Scientist: The target is an ISAs1 family transposase from Enterobacterales.

Target sequence: MELKKLMEHISIIPDYRQAWKVEHKLSDILLLTICAVISGAESWEDIEDFGETHLDFLKQYGDFENGIPVPDTIARVVSCISPAQFHECFINW

Starting minibinder: SLEVAKMKKYKGGVLDVIFILLDGGLPVFVFYMRIENPSKEQVERVRETFRIARENPEKAREAQEELMRIRREAEAAQ

Backbone model:
């Protein structure tokens, strides 16, 4: 999987949160989520566990100096993304 | 050919769905849906769609279309 291309695509999704208040960027949380689900994660808790297990790998493509967000954070951030914007990232892939 | 990676979780009155189509290992469709306080019918439709996609990989596009219908219907009810 070409993760650099994945990051380029997901980075166009606007982060609705104030940048100064966040420990993890939207693109980093989406990178984590997509990789984890592709690898078989079945819950928000599994996504966090994937992040902890593969932290060194994820750091090659995203900023995880603050570690991995807790499951409730992952769920809240993903839940606030416009479904249409999420879909549009991949229409012309 | 297409492969499916997917996650659903129903907890605390909230249904979350992630559905990813892969072509040659590359994500070509990424879908997310959240329904607060879903009807029993909505939950069962998602569960059935996931069962079909798991048991019948060749029906991945049909599963994608059904999930998009469920999301549109849920949004229209607001």
């Amino acid at each position: 999987m070409e993760l650099k291309k994945l990051m380029e695509h997901i980075s166009i999704i606007p982060d609705y949160r104030q940048a100064w208040k966040v420990e993890h960027k939207l693109s980093d949380i989406l990178l984590l989520t997509i990789c984890a689900v592709i690898s078989g994660a079945e819950s928000w808790e599994d996504i966090e566990d994937f992040g902890e297990t593969h932290l060194d790998f994820l750091k090659q493509y995203g900023d995880f100096e603050n570690g991995i967000p807790v499951p409730d954070t992952i769920a809240r951030v993903v839940s606030c993304i416009s479904p249409a914007q999420f879909h549009e990232c991949f229409i012309n892939w | 050919s297409l492969e499916v990676a997917k996650m659903k979780k129903y907890k605390g009155g909230v249904l979350d769905v992630i559905f990813i189509l892969l072509d040659g290992g590359l994500p070509v469709f990424v879908f997310y849906m959240r329904i607060e306080n879903p009807s029993k019918e909505q939950v069962e439709r998602v569960r059935e769609t996931f069962r079909i996609a798991r048991e019948n990989p060749e029906k991945a596009r049909e599963a994608q279309e059904e999930l998009m219908r469920i999301r549109r219907e849920a949004e229209a009810a607001q």

Every structure here is predicted, and every binding outcome is computed from those models rather than measured.

In the first design, K8→M replaces a lysine on the binder's first strand that only grazes target E42. Does it at least match the start?

Colleague: Yes, predicted binding is about level. Methionine also just brushes E42, so neither side chain seems to contribute much. The start remains the incumbent, our best design so far.

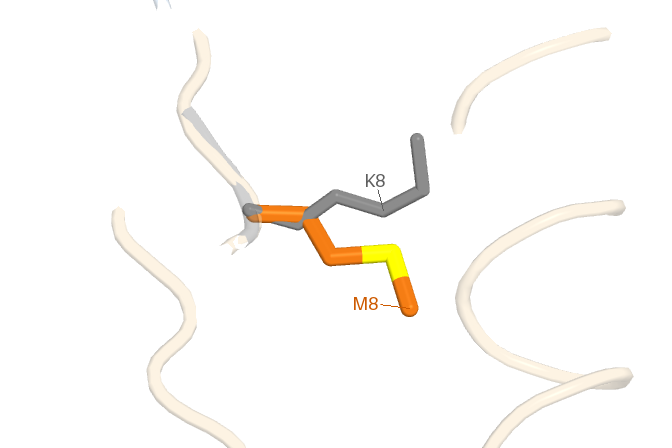
Binder swap K8→M, old side chain gray and new orange, with no target residue (blue in other close-ups) near enough to draw. In every panel, a dashed line is a polar contact in that particular model; the description keeps to bonds found in a majority of the models.

Scientist: Binder F29, on the third strand, rests against target H87. Tell me whether F29→T affects binding.

Colleague: It seems to: predicted binding weakens. The variant has no reliable pose, but threonine is probably too small to replace the ring's broad contact.

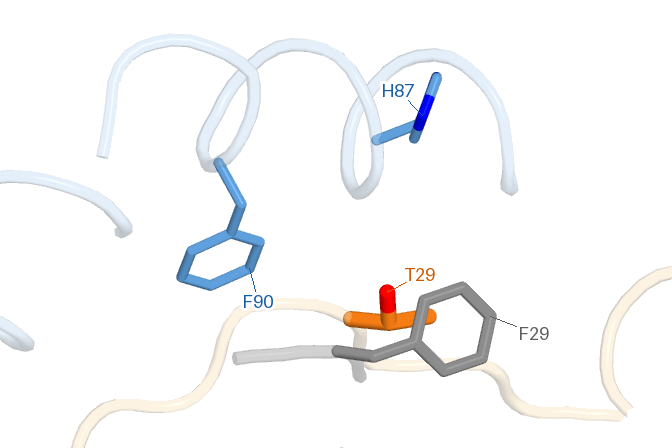
Binder swap F29→T with target H87 and F90.

Scientist: Binder K6, on the first strand, skims target V37 and A41. What's the outcome of K6→R?

Colleague: No meaningful shift is predicted, so the incumbent stays. Arginine keeps the positive charge and the same faint contacts, which may be why.

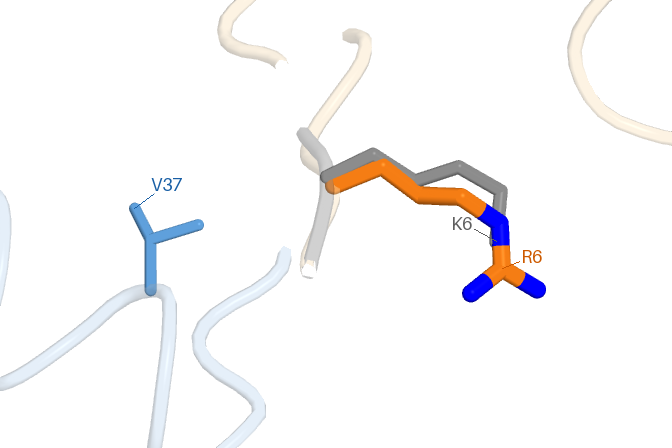
Binder swap K6→R with target V37.

Scientist: Binder V30, on the third strand, sits against target F86 and F90. What consequence does V30→D have?

Colleague: Modelled binding becomes weaker, and the pose is uncertain. Aspartate would likely have to shed water beside two aromatic rings that offer its charge no partner.

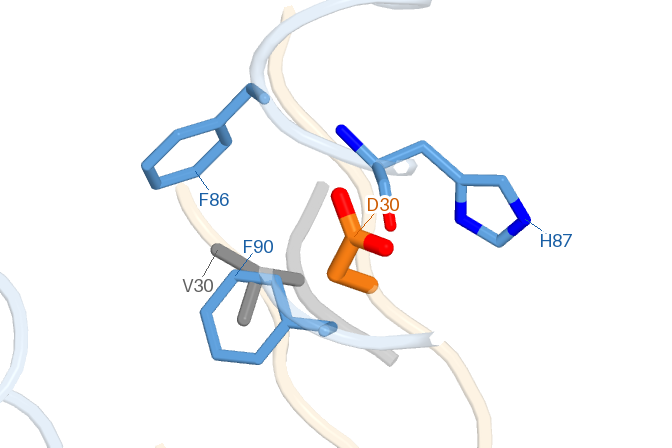
Binder swap V30→D with target F86, H87 and F90.

Scientist: Binder A5, on the first strand, nestles against target V37 and I38. I need something at least as good as the incumbent. Does A5→M clear that bar?

Colleague: No, it is predicted to fall short, with no dependable placement. Methionine suits hydrophobic neighbors chemically, so the trouble may be lack of room.

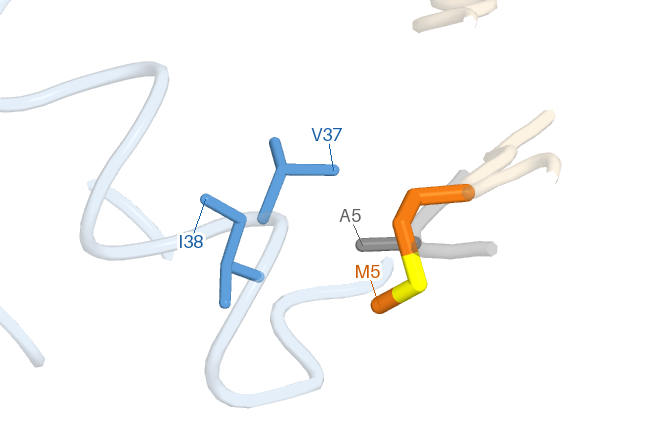
Binder swap A5→M with target V37 and I38.

Scientist: On the binder's second helix, R71 touches target P83. Does R71→P affect binding?

Colleague: Apparently so: computed binding weakens. The new contacts are unclear, but proline removes the long side chain and a backbone hydrogen-bond donor, so it may disturb the helix too.

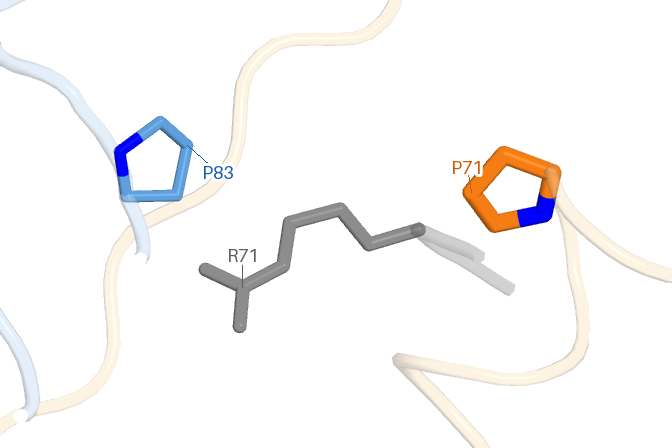
Binder swap R71→P, laid onto the earlier design's pose, with target P83.

Scientist: Binder M7 reaches from the first strand to target V37, E42, S43 and W44. What comes of M7→K?

Colleague: A predicted reduction, without a trustworthy pose. Although E42 is acidic, lysine's charge probably fits poorly beside the valine and tryptophan.

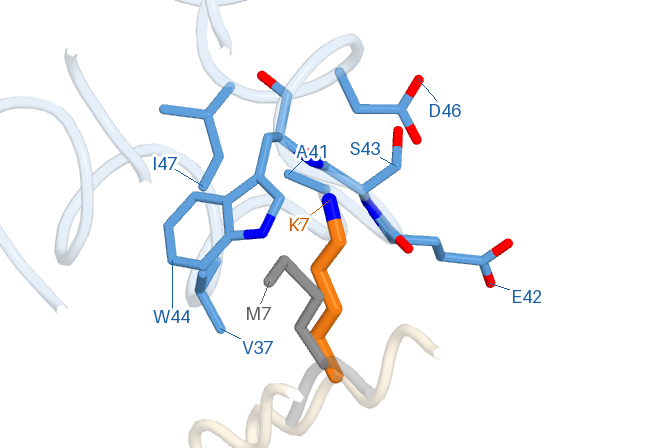
Binder swap M7→K, laid onto the earlier design's pose, with target residues including V37, E42, S43 and W44.

Scientist: Binder D16, on the second strand, lies against target W44 and hydrogen-bonds to it. What does D16→E do to binding?

Colleague: It becomes weaker in the prediction, which cannot place the binder firmly. The charge is unchanged, so the extra carbon may spoil the hydrogen bond's geometry.

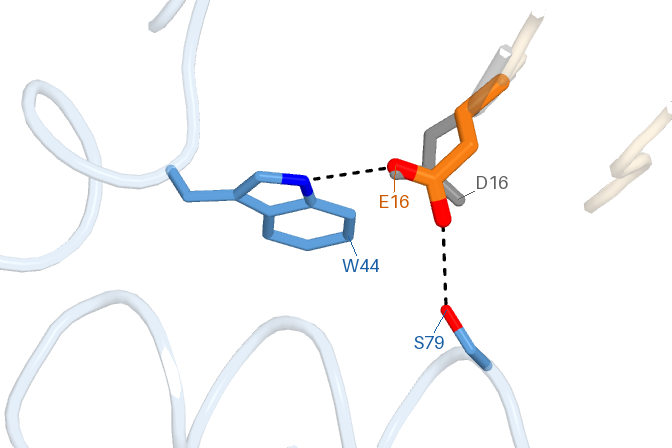
Binder swap D16→E with target W44 and S79.

Scientist: Back at binder A5, beside target V37 and I38, is A5→R at least as good as the incumbent?

Colleague: No, its expected binding falls short, and its pose is unresolved. Arginine and methionine both do worse than alanine, suggesting a tight space, and arginine also brings charge to a nonpolar patch.

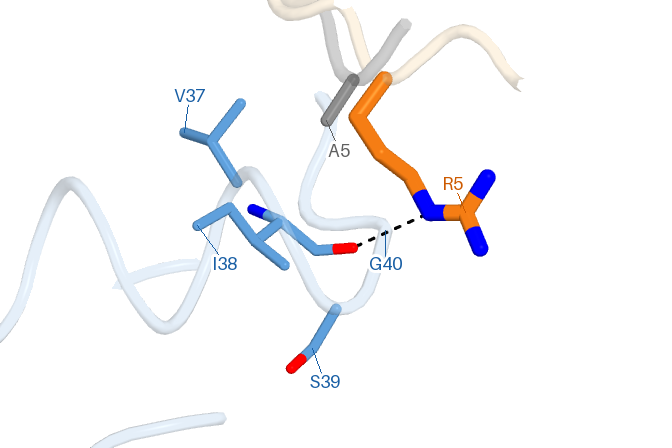
Binder swap A5→R with target V37, I38, S39 and G40.

Scientist: Binder Y32, on the third strand, contacts target W44, V78, S79 and F86. Tell me whether Y32→M matters.

Colleague: It seems to: predicted binding improves greatly, making this the incumbent. Methionine keeps target V78 and F86, gives up W44 and S79, and reaches L30. Binder M7 also gains target I47, and binder V30 gains target I34. A flexible, nonpolar chain probably fits among these target helices better than a rigid ring with a hydroxyl, letting its neighbors settle closer.

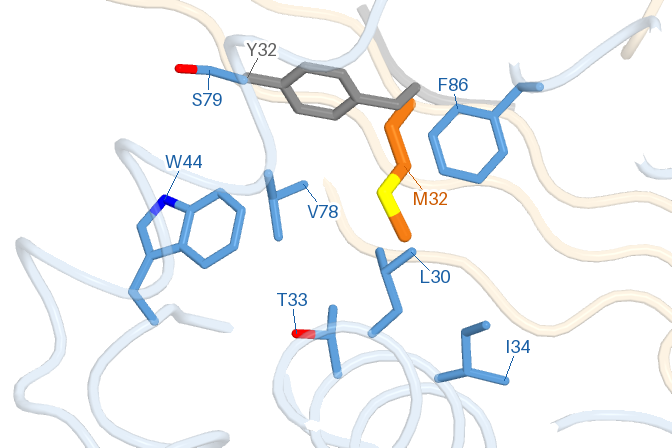
Binder swap Y32→M with target residues including L30, W44, V78 and F86.

Scientist: Binder M7 now touches target I47 as well as V37, E42, S43 and W44. What's the outcome of M7→K on this background?

Colleague: A large predicted reduction, with no reliable pose. Lysine loses on both backgrounds, supporting the idea that this site needs an uncharged, hydrophobic side chain.

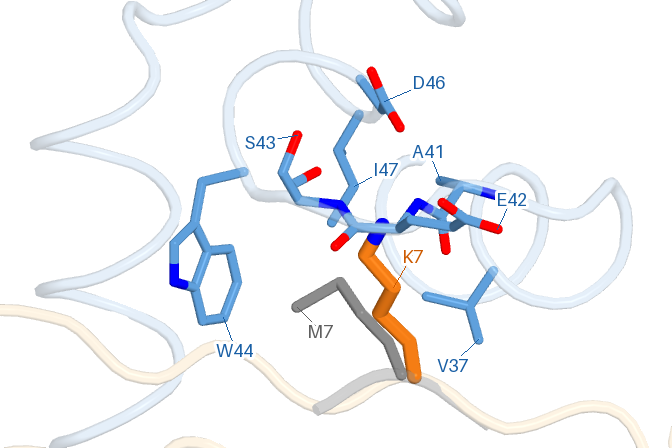
Binder swap M7→K, laid onto the earlier design's pose, with target residues including V37, W44 and I47.

Scientist: F50, on the binder's first helix, makes no consistent contact with the target. What consequence does F50→L have?

Colleague: Modelled binding becomes stronger, and the swap joins Y32→M in the incumbent. Leucine has no steady contact either. Elsewhere, binder M68 picks up target P83, while binder M7 and V30 lose target I47 and I34, respectively. The contacts don't really explain the gain, though the binder may repack internally.

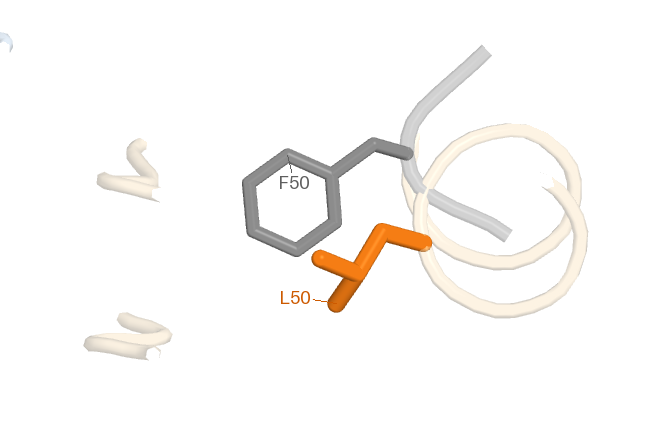
Binder swap F50→L, with no target residue near enough to draw.

Scientist: Binder K9, on the first strand, forms a salt bridge with target E45 in the starting design, but now only brushes E42 and S43. Does K9→Q measure up to the incumbent?

Colleague: Yes, and it is predicted to surpass it, so the swap is carried forward. Glutamine lies against target S43 and hydrogen-bonds to the backbone of W44. Its neutral amide seems to turn a loose contact into a specific one.

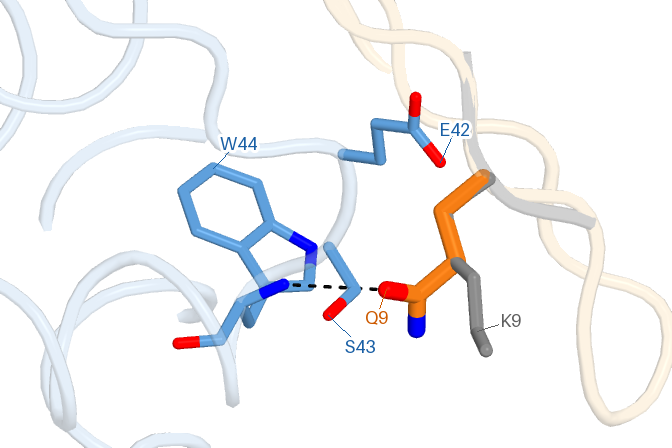
Binder swap K9→Q with target E42, S43 and W44.

Scientist: R61, on the binder's second helix, grazes target H87. Does R61→Q affect binding?

Colleague: It doesn't appear to in the prediction, and the incumbent stands. Glutamine makes no lasting target contact, so that light touch looks dispensable.

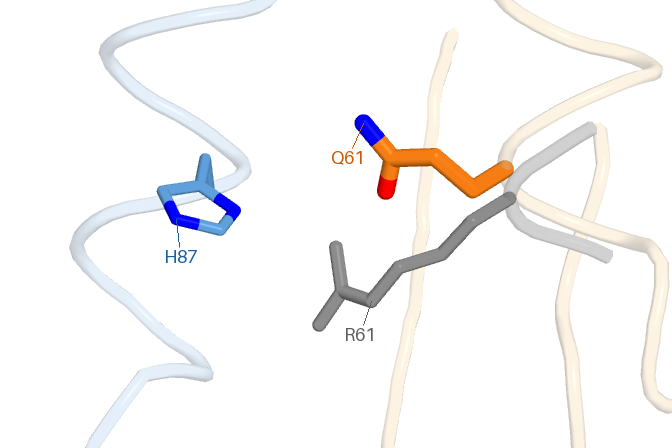
Binder swap R61→Q with target H87.

Scientist: Binder Q9 engages target S43 and the W44 backbone. What results from Q9→N?

Colleague: A steep drop in computed binding, with the pose left uncertain. Asparagine has the same amide on a chain one carbon shorter, and probably cannot reach that backbone.

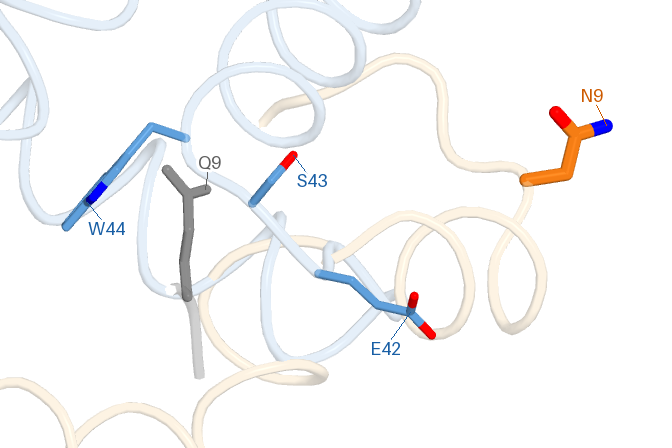
Binder swap Q9→N, laid onto the earlier design's pose, with target E42, S43 and W44.

Scientist: Binder D16 still touches and hydrogen-bonds to target W44. What is the consequence of D16→I?

Colleague: Predicted binding becomes far weaker, and no convincing pose emerges. Isoleucine's side chain cannot hydrogen-bond. Since glutamate also loses, the site seems to need both a polar group and the proper reach.

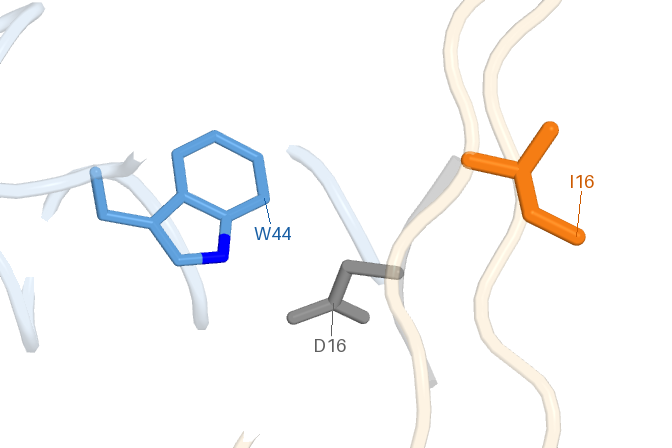
Binder swap D16→I, laid onto the earlier design's pose, with target W44.

Scientist: G25, in a binder loop, lightly touches target M1. Does G25→S hold its own against the incumbent?

Colleague: Yes, it roughly matches it in predicted binding, but isn't kept. Serine has no regular target contact, and binder M32 loses target T33. Neither change seems to matter much.

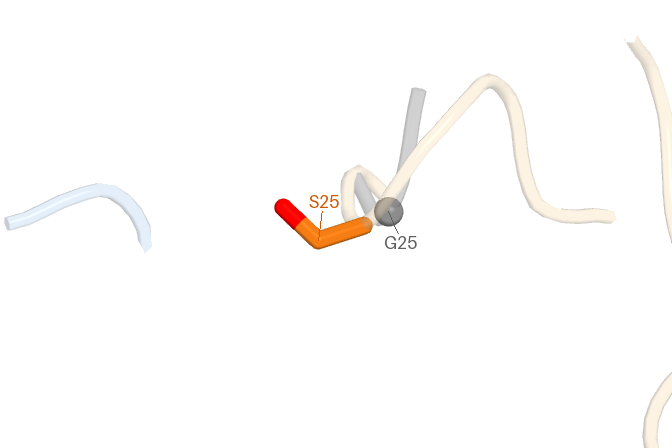
Binder swap G25→S, with no target residue near enough to draw.

Scientist: Which design is best overall?

Colleague: The one carrying K9→Q/Y32→M/F50→L, which has a confidently modelled interface and is predicted to bind far better than the start.

Its sequence: SLEVAKMKQYKGGVLDVIFILLDGGLPVFVFMMRIENPSKEQVERVRETLRIARENPEKAREAQEELMRIRREAEAAQ

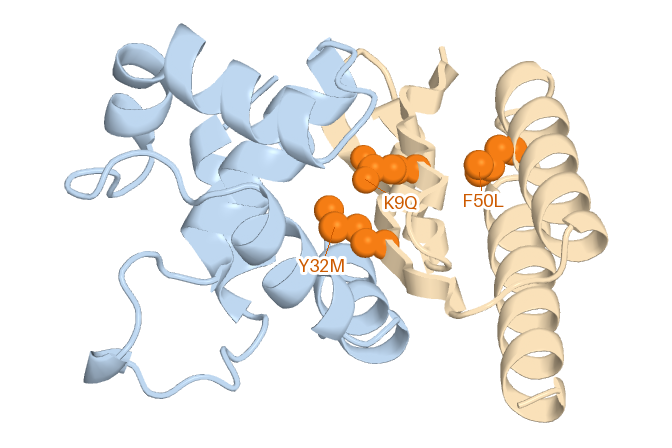
The final complex, target pale blue and binder pale orange, with side chains that differ from the start as orange spheres.

Scientist: So what does this target want from a binder?

Colleague: The predictions favor a largely hydrophobic sheet laid against its helices. Binder A5, M7, I18, I20 and L22 together cover target I34, V37, I38 and W44. Binder V30 meets target F86 and F90, while binder M32 fits among target L30, T33, I34, V78 and F86. Among the variants tried, the binder does best with small alanine at 5, nonpolar valine at 30 and flexible methionine at 7 and 32.

They also favor hydrogen bonds to target W44 from binder Q9 and D16, where a single carbon of length appears to matter. Away from the interface, leucine beats phenylalanine at binder position 50.

On the binder, they argue against bulk at 5, charge at 7 or 30, and a resized side chain at 9 or 16. Threonine at 29 and proline at 71 are also disfavored on the starting background, although neither position is among the final contacts.